# Fitting a nanobody to a MucBP domain

A surface of β-strands and short loops poses two chemical problems at once. Its exposed backbone and polar side chains need hydrogen-bond partners when water is displaced, while its nonpolar patches need a close fit. Our target, a MucBP domain-containing protein from Listeria monocytogenes, offers such a site.

Target sequence: TSAKSLSGWTVKTTPNNATGVFTNSKQTVTYVYEKADGAPVTVKYVDADGNELATSDTLNGKIDAPYQTSAKSLSGWTVKTTPNNATGVFTNSTQTVTYVY

Starting nanobody: QVKLEESGGGLVQAGGSLRLSCAASERFSGNYAVAWFRQAPGAEREFVAVIPMNNGRTYYADSVKGRFTISRDNAKVTVYLQMNNLKREDTAVYFCAVNVGTGSLDSSEYYDYWGQGTQVTVSS

Computed backbone of the complex, before any changes:
Amino acid sequence: TSAKSLSGWTVKTTPNNATGVFTNSKQTVTYVYEKADGAPVTVKYVDADGNELATSDTLNGKIDAPYQTSAKSLSGWTVKTTPNNATGVFTNSTQTVTYVY
Amino acid sequence: QVKLEESGGGLVQAGGSLRLSCAASERFSGNYAVAWFRQAPGAEREFVAVIPMNNGRTYYADSVKGRFTISRDNAKVTVYLQMNNLKREDTAVYFCAVNVGTGSLDSSEYYDYWGQGTQVTVSS
């Protein structure tokens, strides 16, 4: 046998009897699953023209796991725009969180 | 210096309930999230639940969904973990933790402040 594909999940444990010969007794094959890794979330810190003011952060997590971001304290700058997705969950799509100063 | 103090742990029979509290010595400014982690003997620290304070939307580990509820009071100084239908597998030291920055909220490495932990023991 082989593992079935489950959206948002990946195989964690492959059973030691995934292949074999039939016997006169019932046999059980068990696959254990875990949540799949989500696409990364990138956090950018930019000025109004899009120029980088601080090094971007990259967050990684499992699908449906929560994330949080915060603006960085930058000398001589204040936050102008706080993004709507400053908090959320990881998905199978990349996400960008942009703080504009 | 911010200090976190957990309370409410103890011995309880399987199927029972406990309510844990986490009190911070002062408010955090800006975005922050409060989480509960647990560590059973011989195991790695495990995420339990988190509440980000900016939107209040709770997230739970799959092993506790439907049984545990994380909440906060209106003053946002105290965070609670209501644990219902407790199982032997829930036996652990429970830690309160706070993330004040940027990070994945189910990973202990992103938490800046930690309490000393409170023991929860679930008996048969």

Nothing here was measured: all structures and outcomes are computed predictions. Numbering is sequential along each chain, not an antibody scheme.

The nanobody has three binding loops, CDR1 to CDR3. Initially, CDR3 runs along target residues P66 to S70, CDR1 meets target Q68 and T69, and CDR2 reaches target P66, T87 and V89. Each step makes replacements in the working design, the best so far. Residues belong to the binder unless identified as the target's.

## Step 1

What does N55T/G103M, in CDR2 and CDR3, do to the starting design?

Result: The pair is predicted to destabilize the complex. N55 donated or accepted a hydrogen bond at target T87, and G103 paired its backbone with that of target Q68. The variant has no reliable pose, so either a lost bond or added bulk could be responsible. The starting design stays.

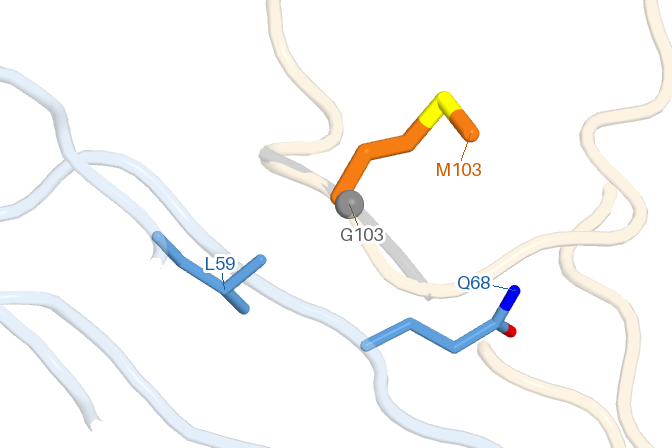
G103M near target L59 and Q68, with old side chains gray, new ones orange and target residues blue. In every panel, a dashed line is a polar contact in that particular model; the discussion ignores those that don't recur across predictions.

## Step 2

How does N31R, a longer, charged side chain in CDR1, fare?

Result: It is predicted to stabilize the complex. Like asparagine, arginine lies against target Q68 and hydrogen-bonds to the backbone of target T69, but it also reaches target T87. Elsewhere, Y110 gains contact with target L59. The extra reach plausibly explains the benefit, and N31R enters the working design.

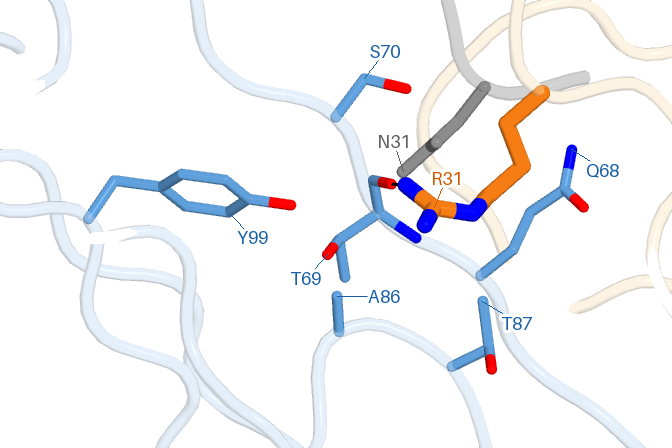
N31R with target Q68, T69, S70 and T87.

## Step 3

What follows from P52V/S108E, in CDR2 and CDR3?

Result: Predicted stability is about the same. Neither original residue had a lasting target contact. V52 only grazes target Q68, E108 finds no partner, and R31 loses its contact with target T87. Neither replacement is kept.

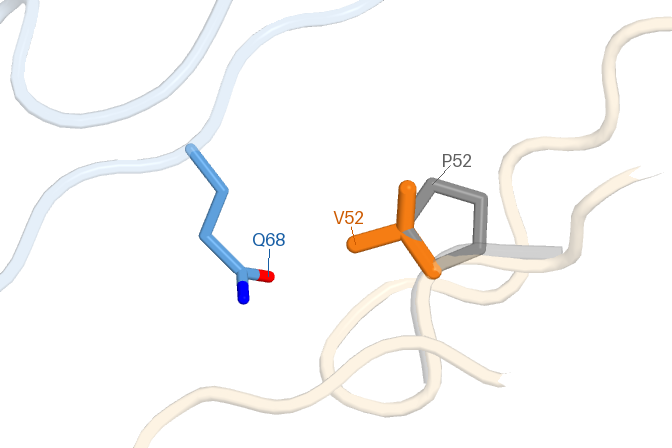
P52V beside target Q68.

## Step 4

What happens with S104A/Y110D, both in CDR3?

Result: Together they are predicted to stabilize the complex. A104 still rests on target F90 but lacks the serine's hydrogen bond to the backbone of target N60, and D110 gives up the tyrosine's contact with target L59. A methyl group may suit an aromatic neighbor, but these lost contacts do not explain the gain. Both replacements are carried forward.

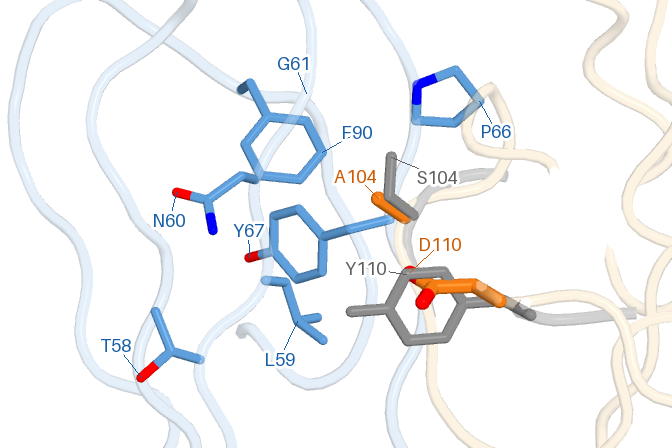
S104A/Y110D with target L59, N60 and F90.

## Step 5

How does the complex respond to Y32V/N99L/D112N, spanning CDR1 and CDR3?

Result: The prediction is that this trio stabilizes it. L99 packs against target Q68, where asparagine made a hydrogen bond. V32 skims that glutamine as tyrosine did, and position 112 stays out of contact. The backbones of R31 and G101 gain bonds to target Q68, while G101 loses one to target S70.

Glutamine has a polar tip on a hydrocarbon stem, so combining hydrogen bonds with nonpolar packing may suit it. No single replacement can be credited, and all three join the working design.

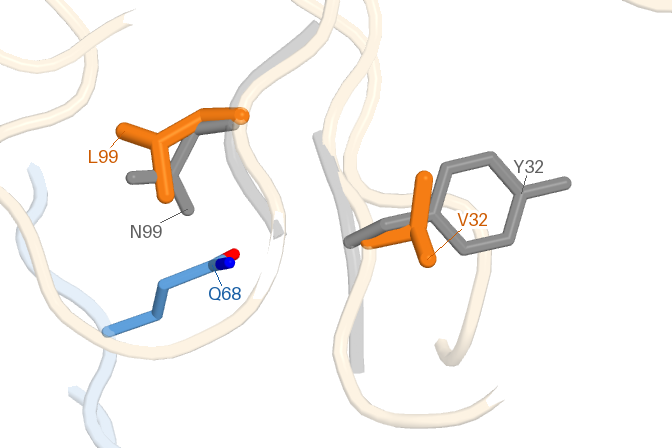
N99L and Y32V around target Q68.

## Step 6

What is the effect of R57K in CDR2?

Result: The complex is predicted to be about as stable as before. The positive charge is preserved, and neither side chain holds a contact with the target. R57 stays.

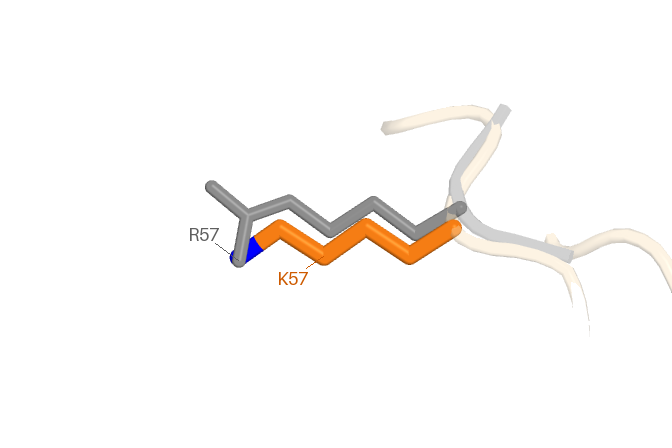
R57K, with no target residue near enough to draw.

## Step 7

What comes of V32Y/T58A, in CDR1 and CDR2?

Result: No appreciable change in stability is predicted. The restored tyrosine brushes target Q68 much as valine does, and position 58 makes no steady contact either way. The backbone bond from R31 to target Q68 disappears without evident cost. The pair is not adopted.

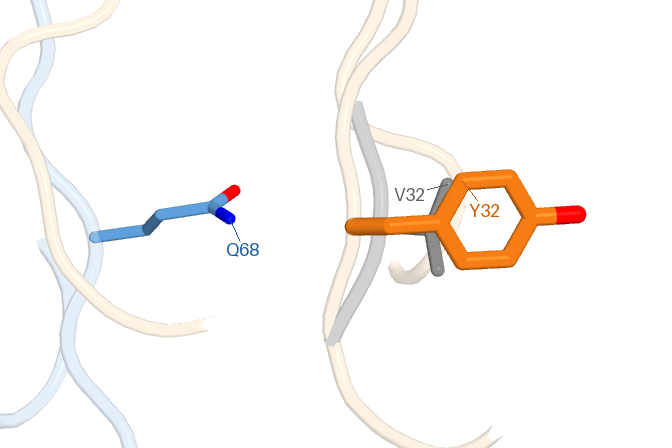
V32Y next to target Q68.

## Step 8

How does CDR3 take T102Y/G103N?

Result: This pair is predicted to destabilize the complex greatly. T102 lay against target L59 and T69 and hydrogen-bonded to the backbone of target S70, while G103 paired with the backbone of target Q68. No dependable pose remains. Enlarging two neighbors may keep the loop from lying close to the strand, and the working design stands.

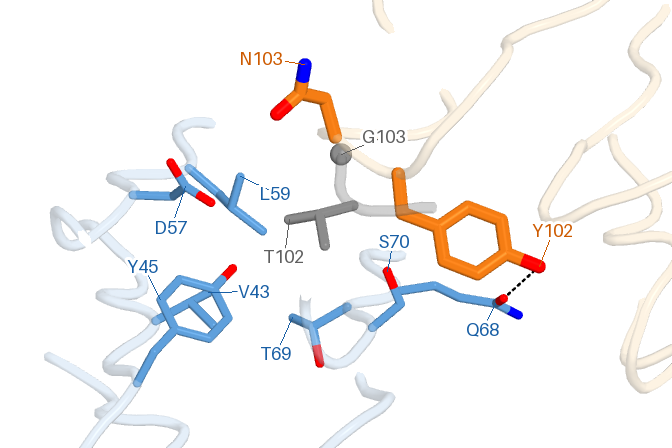
T102Y/G103N among target L59, Q68, T69 and S70.

## Step 9

What does V32Y/R57K/S108E, one replacement in each loop, bring?

Result: Stability is predicted to hold roughly level. Y32 makes the same glancing contact with target Q68 as valine, K57 and E108 engage nothing steadily, and R31 again loses its backbone bond to target Q68. None is retained.

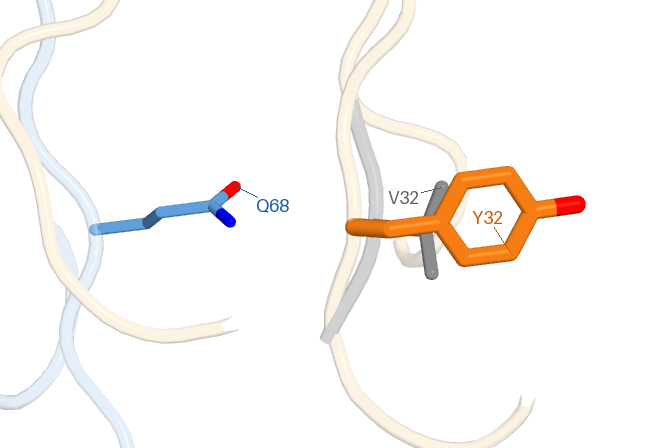
V32Y alongside target Q68.

## Step 10

And what about V32Y/S108E, with R57 left in place?

Result: The pair is predicted neither to stabilize nor to destabilize the complex noticeably. The contacts change as in step 9, supporting the view that arginine and lysine are interchangeable at position 57. The working design is unchanged.

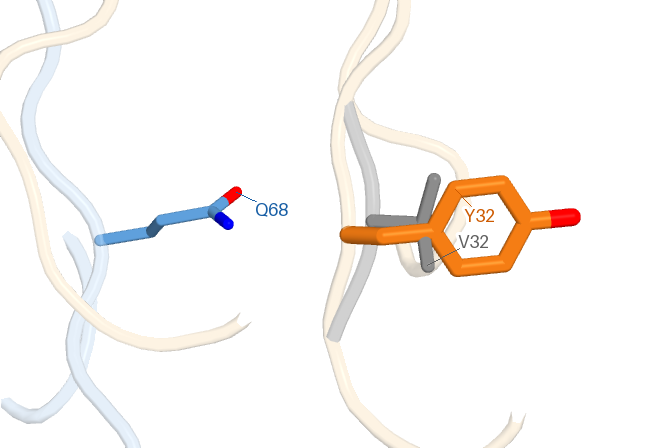
V32Y and target Q68.

## Step 11

What happens when CDR3 receives G101S/L105T?

Result: The prediction is a strongly destabilized complex. The backbone of G101 bonded to target Q68. L105 paired its backbone with that of target P66 and covered target P66, Y67 and Q68. The variant cannot be placed with confidence. Threonine offers less nonpolar surface, and serine may restrict a bend that glycine allows, but their effects cannot be separated. Both are discarded.

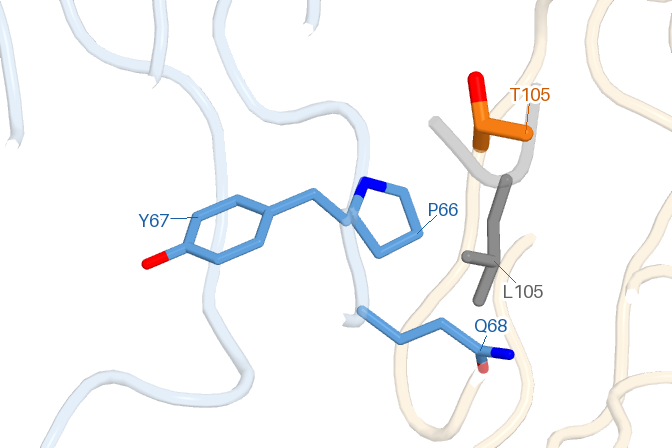
L105T by target P66, Y67 and Q68, with the variant laid onto the earlier design's pose.

## Step 12

How does V32Y/R57K/S107K, touching all three loops, compare?

Result: Predicted stability hardly moves. K107 just reaches target N60, where serine had no steady contact, and positions 32 and 57 behave as before. A backbone bond to target Q68 is gained at L99 and lost at R31, perhaps an even trade. The set is not kept.

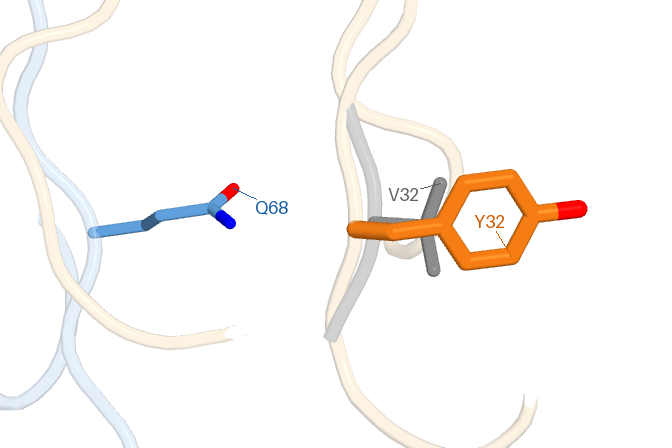
V32Y close to target Q68.

## Step 13

What does restoring three starting residues, R31N/V32Y/A104S, do?

Result: The reversions are predicted to destabilize the complex. N31 keeps the bond to the backbone of target T69 and adds one to target S70, but loses the arginine's contacts with target Q68 and T87. S104 regains its bond to the backbone of target N60, and Y32 still grazes target Q68.

Since V32Y has been harmless in other combinations, positions 31 and 104 are likelier causes, and step 2 implicates 31. New hydrogen bonds need not make up for lost packing. The working design stays.

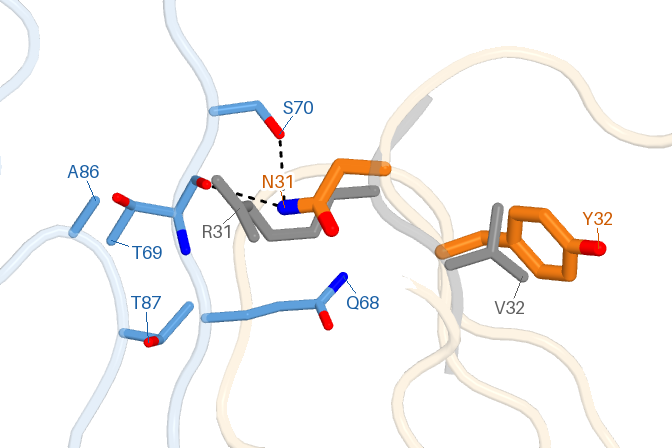
R31N/V32Y with target Q68, T69, S70 and T87.

## Step 14

What is the effect of L105K alone, in CDR3?

Result: This replacement is predicted to destabilize the complex severely. Leucine covered target P66, Y67 and Q68, and with lysine no credible pose is found. Proline and tyrosine rings offer a largely nonpolar surface, which probably suits leucine's branched hydrocarbon better than a flexible, charged chain. L105 stays.

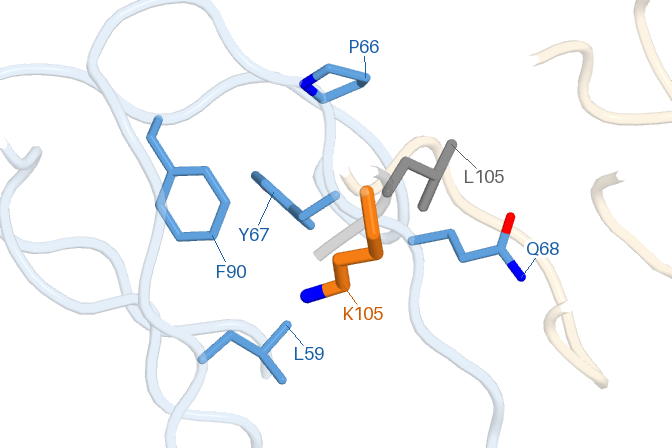
L105K near target P66, Y67 and Q68, with the variant superposed on the earlier design's pose.

## Step 15

What does Y59F, which removes a hydroxyl from CDR2, change?

Result: Predicted stability is essentially unaltered. Both rings lie against target D64, A65 and P66, suggesting that the ring provides the contact and the hydroxyl adds little. Y59 is retained.

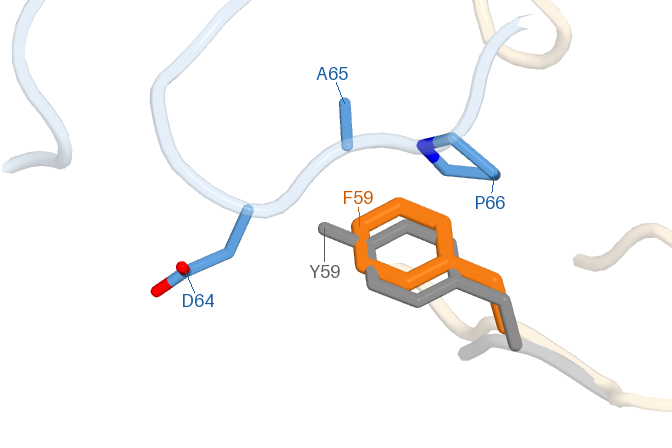
Y59F with target D64, A65 and P66.

## Step 16

How does A33R/L99D/L105Y, in CDR1 and CDR3, turn out?

Result: These replacements are predicted to destabilize the complex sharply. A33 lightly touched target Q68, L99 packed against it, and L105 covered target P66 to Q68. The variant has no trustworthy pose. Two new charges and a larger ring may all be hard to accommodate around that glutamine. None is carried forward.

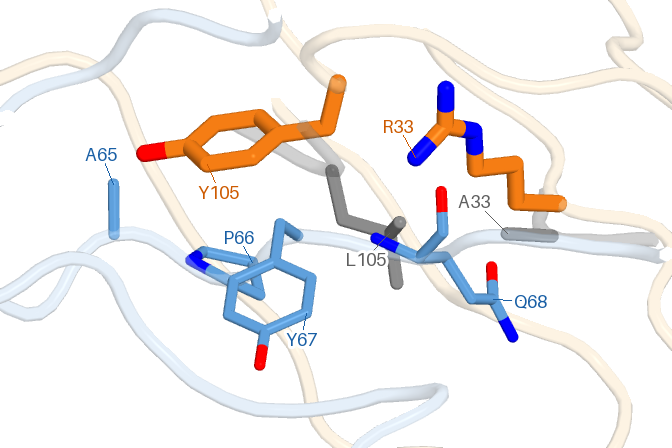
L105Y and A33R with target A65, P66, Y67 and Q68.

## Step 17

What follows from V50W/L99H/G103Y, which puts rings into CDR2 and CDR3?

Result: The complex is predicted to be greatly destabilized. V50 skimmed target P66, while L99 and G103 both engaged target Q68. With no reliable pose to inspect, crowding is a reasonable guess, though no one ring can be blamed. The working design stands.

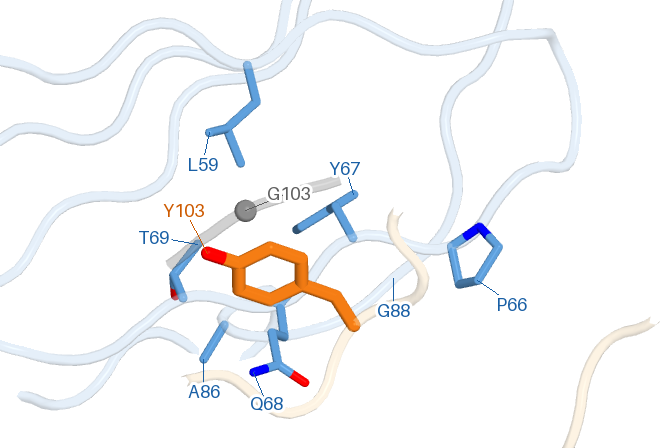
G103Y amid target L59, Y67, Q68 and T69, with the variant laid onto the earlier design's pose.

## Step 18

How does the design fare with G103T/L105I in CDR3?

Result: The pair is predicted to destabilize the complex heavily. The original residues paired their backbones with target Q68 and P66, and the variant finds no convincing pose. Isoleucine is as nonpolar as leucine, but both new side chains branch next to the backbone and may disturb that pairing. G103T alone could account for the loss. Neither is kept.

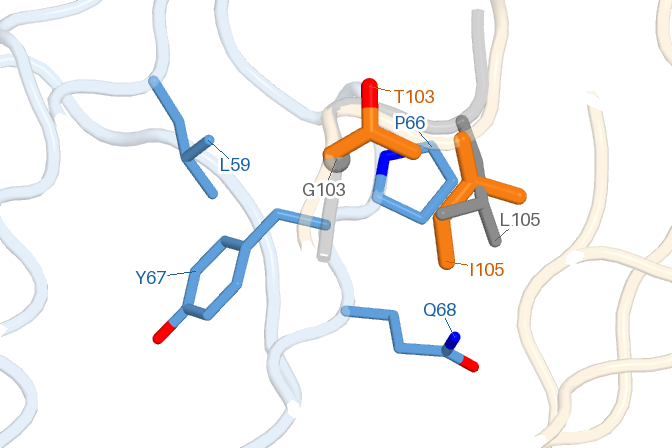
G103T/L105I with target L59, P66, Y67 and Q68.

## Step 19

What does R31Y/G103D/D106S, in CDR1 and CDR3, do?

Result: It is predicted to destabilize the complex by a wide margin. Y31 holds none of the arginine's contacts with target Q68, T69 and T87. S106 only brushes target A65 and P66, where aspartate packed against A65, and L99 loses contact with target Q68. D103 keeps its backbone bond to target Q68, so that bond can survive without glycine but is evidently not sufficient. The set is dropped.

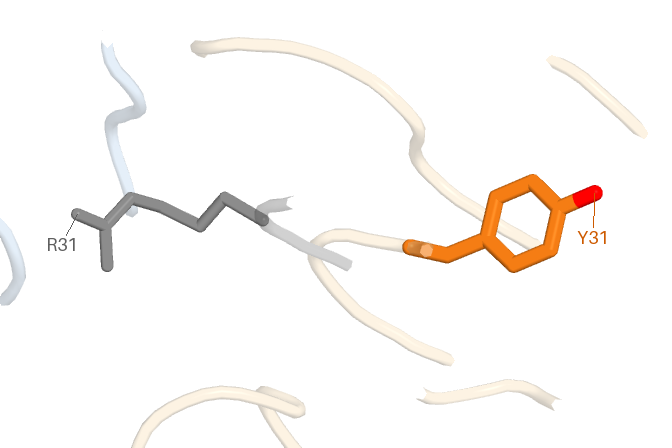
R31Y, with the old binder laid onto the new pose and no target residue near enough to draw.

## The resulting design

The best design is that of step 5, carrying N31R/Y32V/N99L/S104A/Y110D/D112N. Its complex is predicted to be far more stable than the starting one, with moderate confidence in the modelled interface.

Final sequence: QVKLEESGGGLVQAGGSLRLSCAASERFSGRVAVAWFRQAPGAEREFVAVIPMNNGRTYYADSVKGRFTISRDNAKVTVYLQMNNLKREDTAVYFCAVLVGTGALDSSEDYNYWGQGTQVTVSS

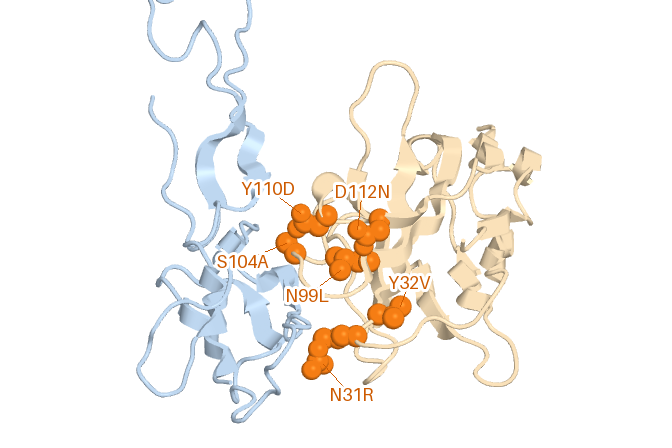
The whole final complex, with the target pale blue, the binder pale orange and side chains that differ from the start as orange spheres.

## What this target wants

The predictions favor a CDR3 that follows the target strand around Q68, with backbone hydrogen bonds from G101, G103 and L105. Leucine at 105 covers target P66 to Q68, and the small T102 fits against target L59 and T69. Every variant that replaced G103 or L105 did worse, although only L105K was tested alone.

Around that core, the predictions favor a long arginine at 31 reaching target Q68, T69 and T87, and accept either tyrosine or phenylalanine at 59 against target D64 to P66. Leucine at 99 against target Q68 and alanine at 104 against target F90 belong to favorable combinations, with their individual contributions unresolved.

Positions 32, 57 and 108 appear tolerant of the replacements tried. The changes to avoid, on these predictions, are lysine at 105, added bulk at 101 to 103, and giving up the reach of R31.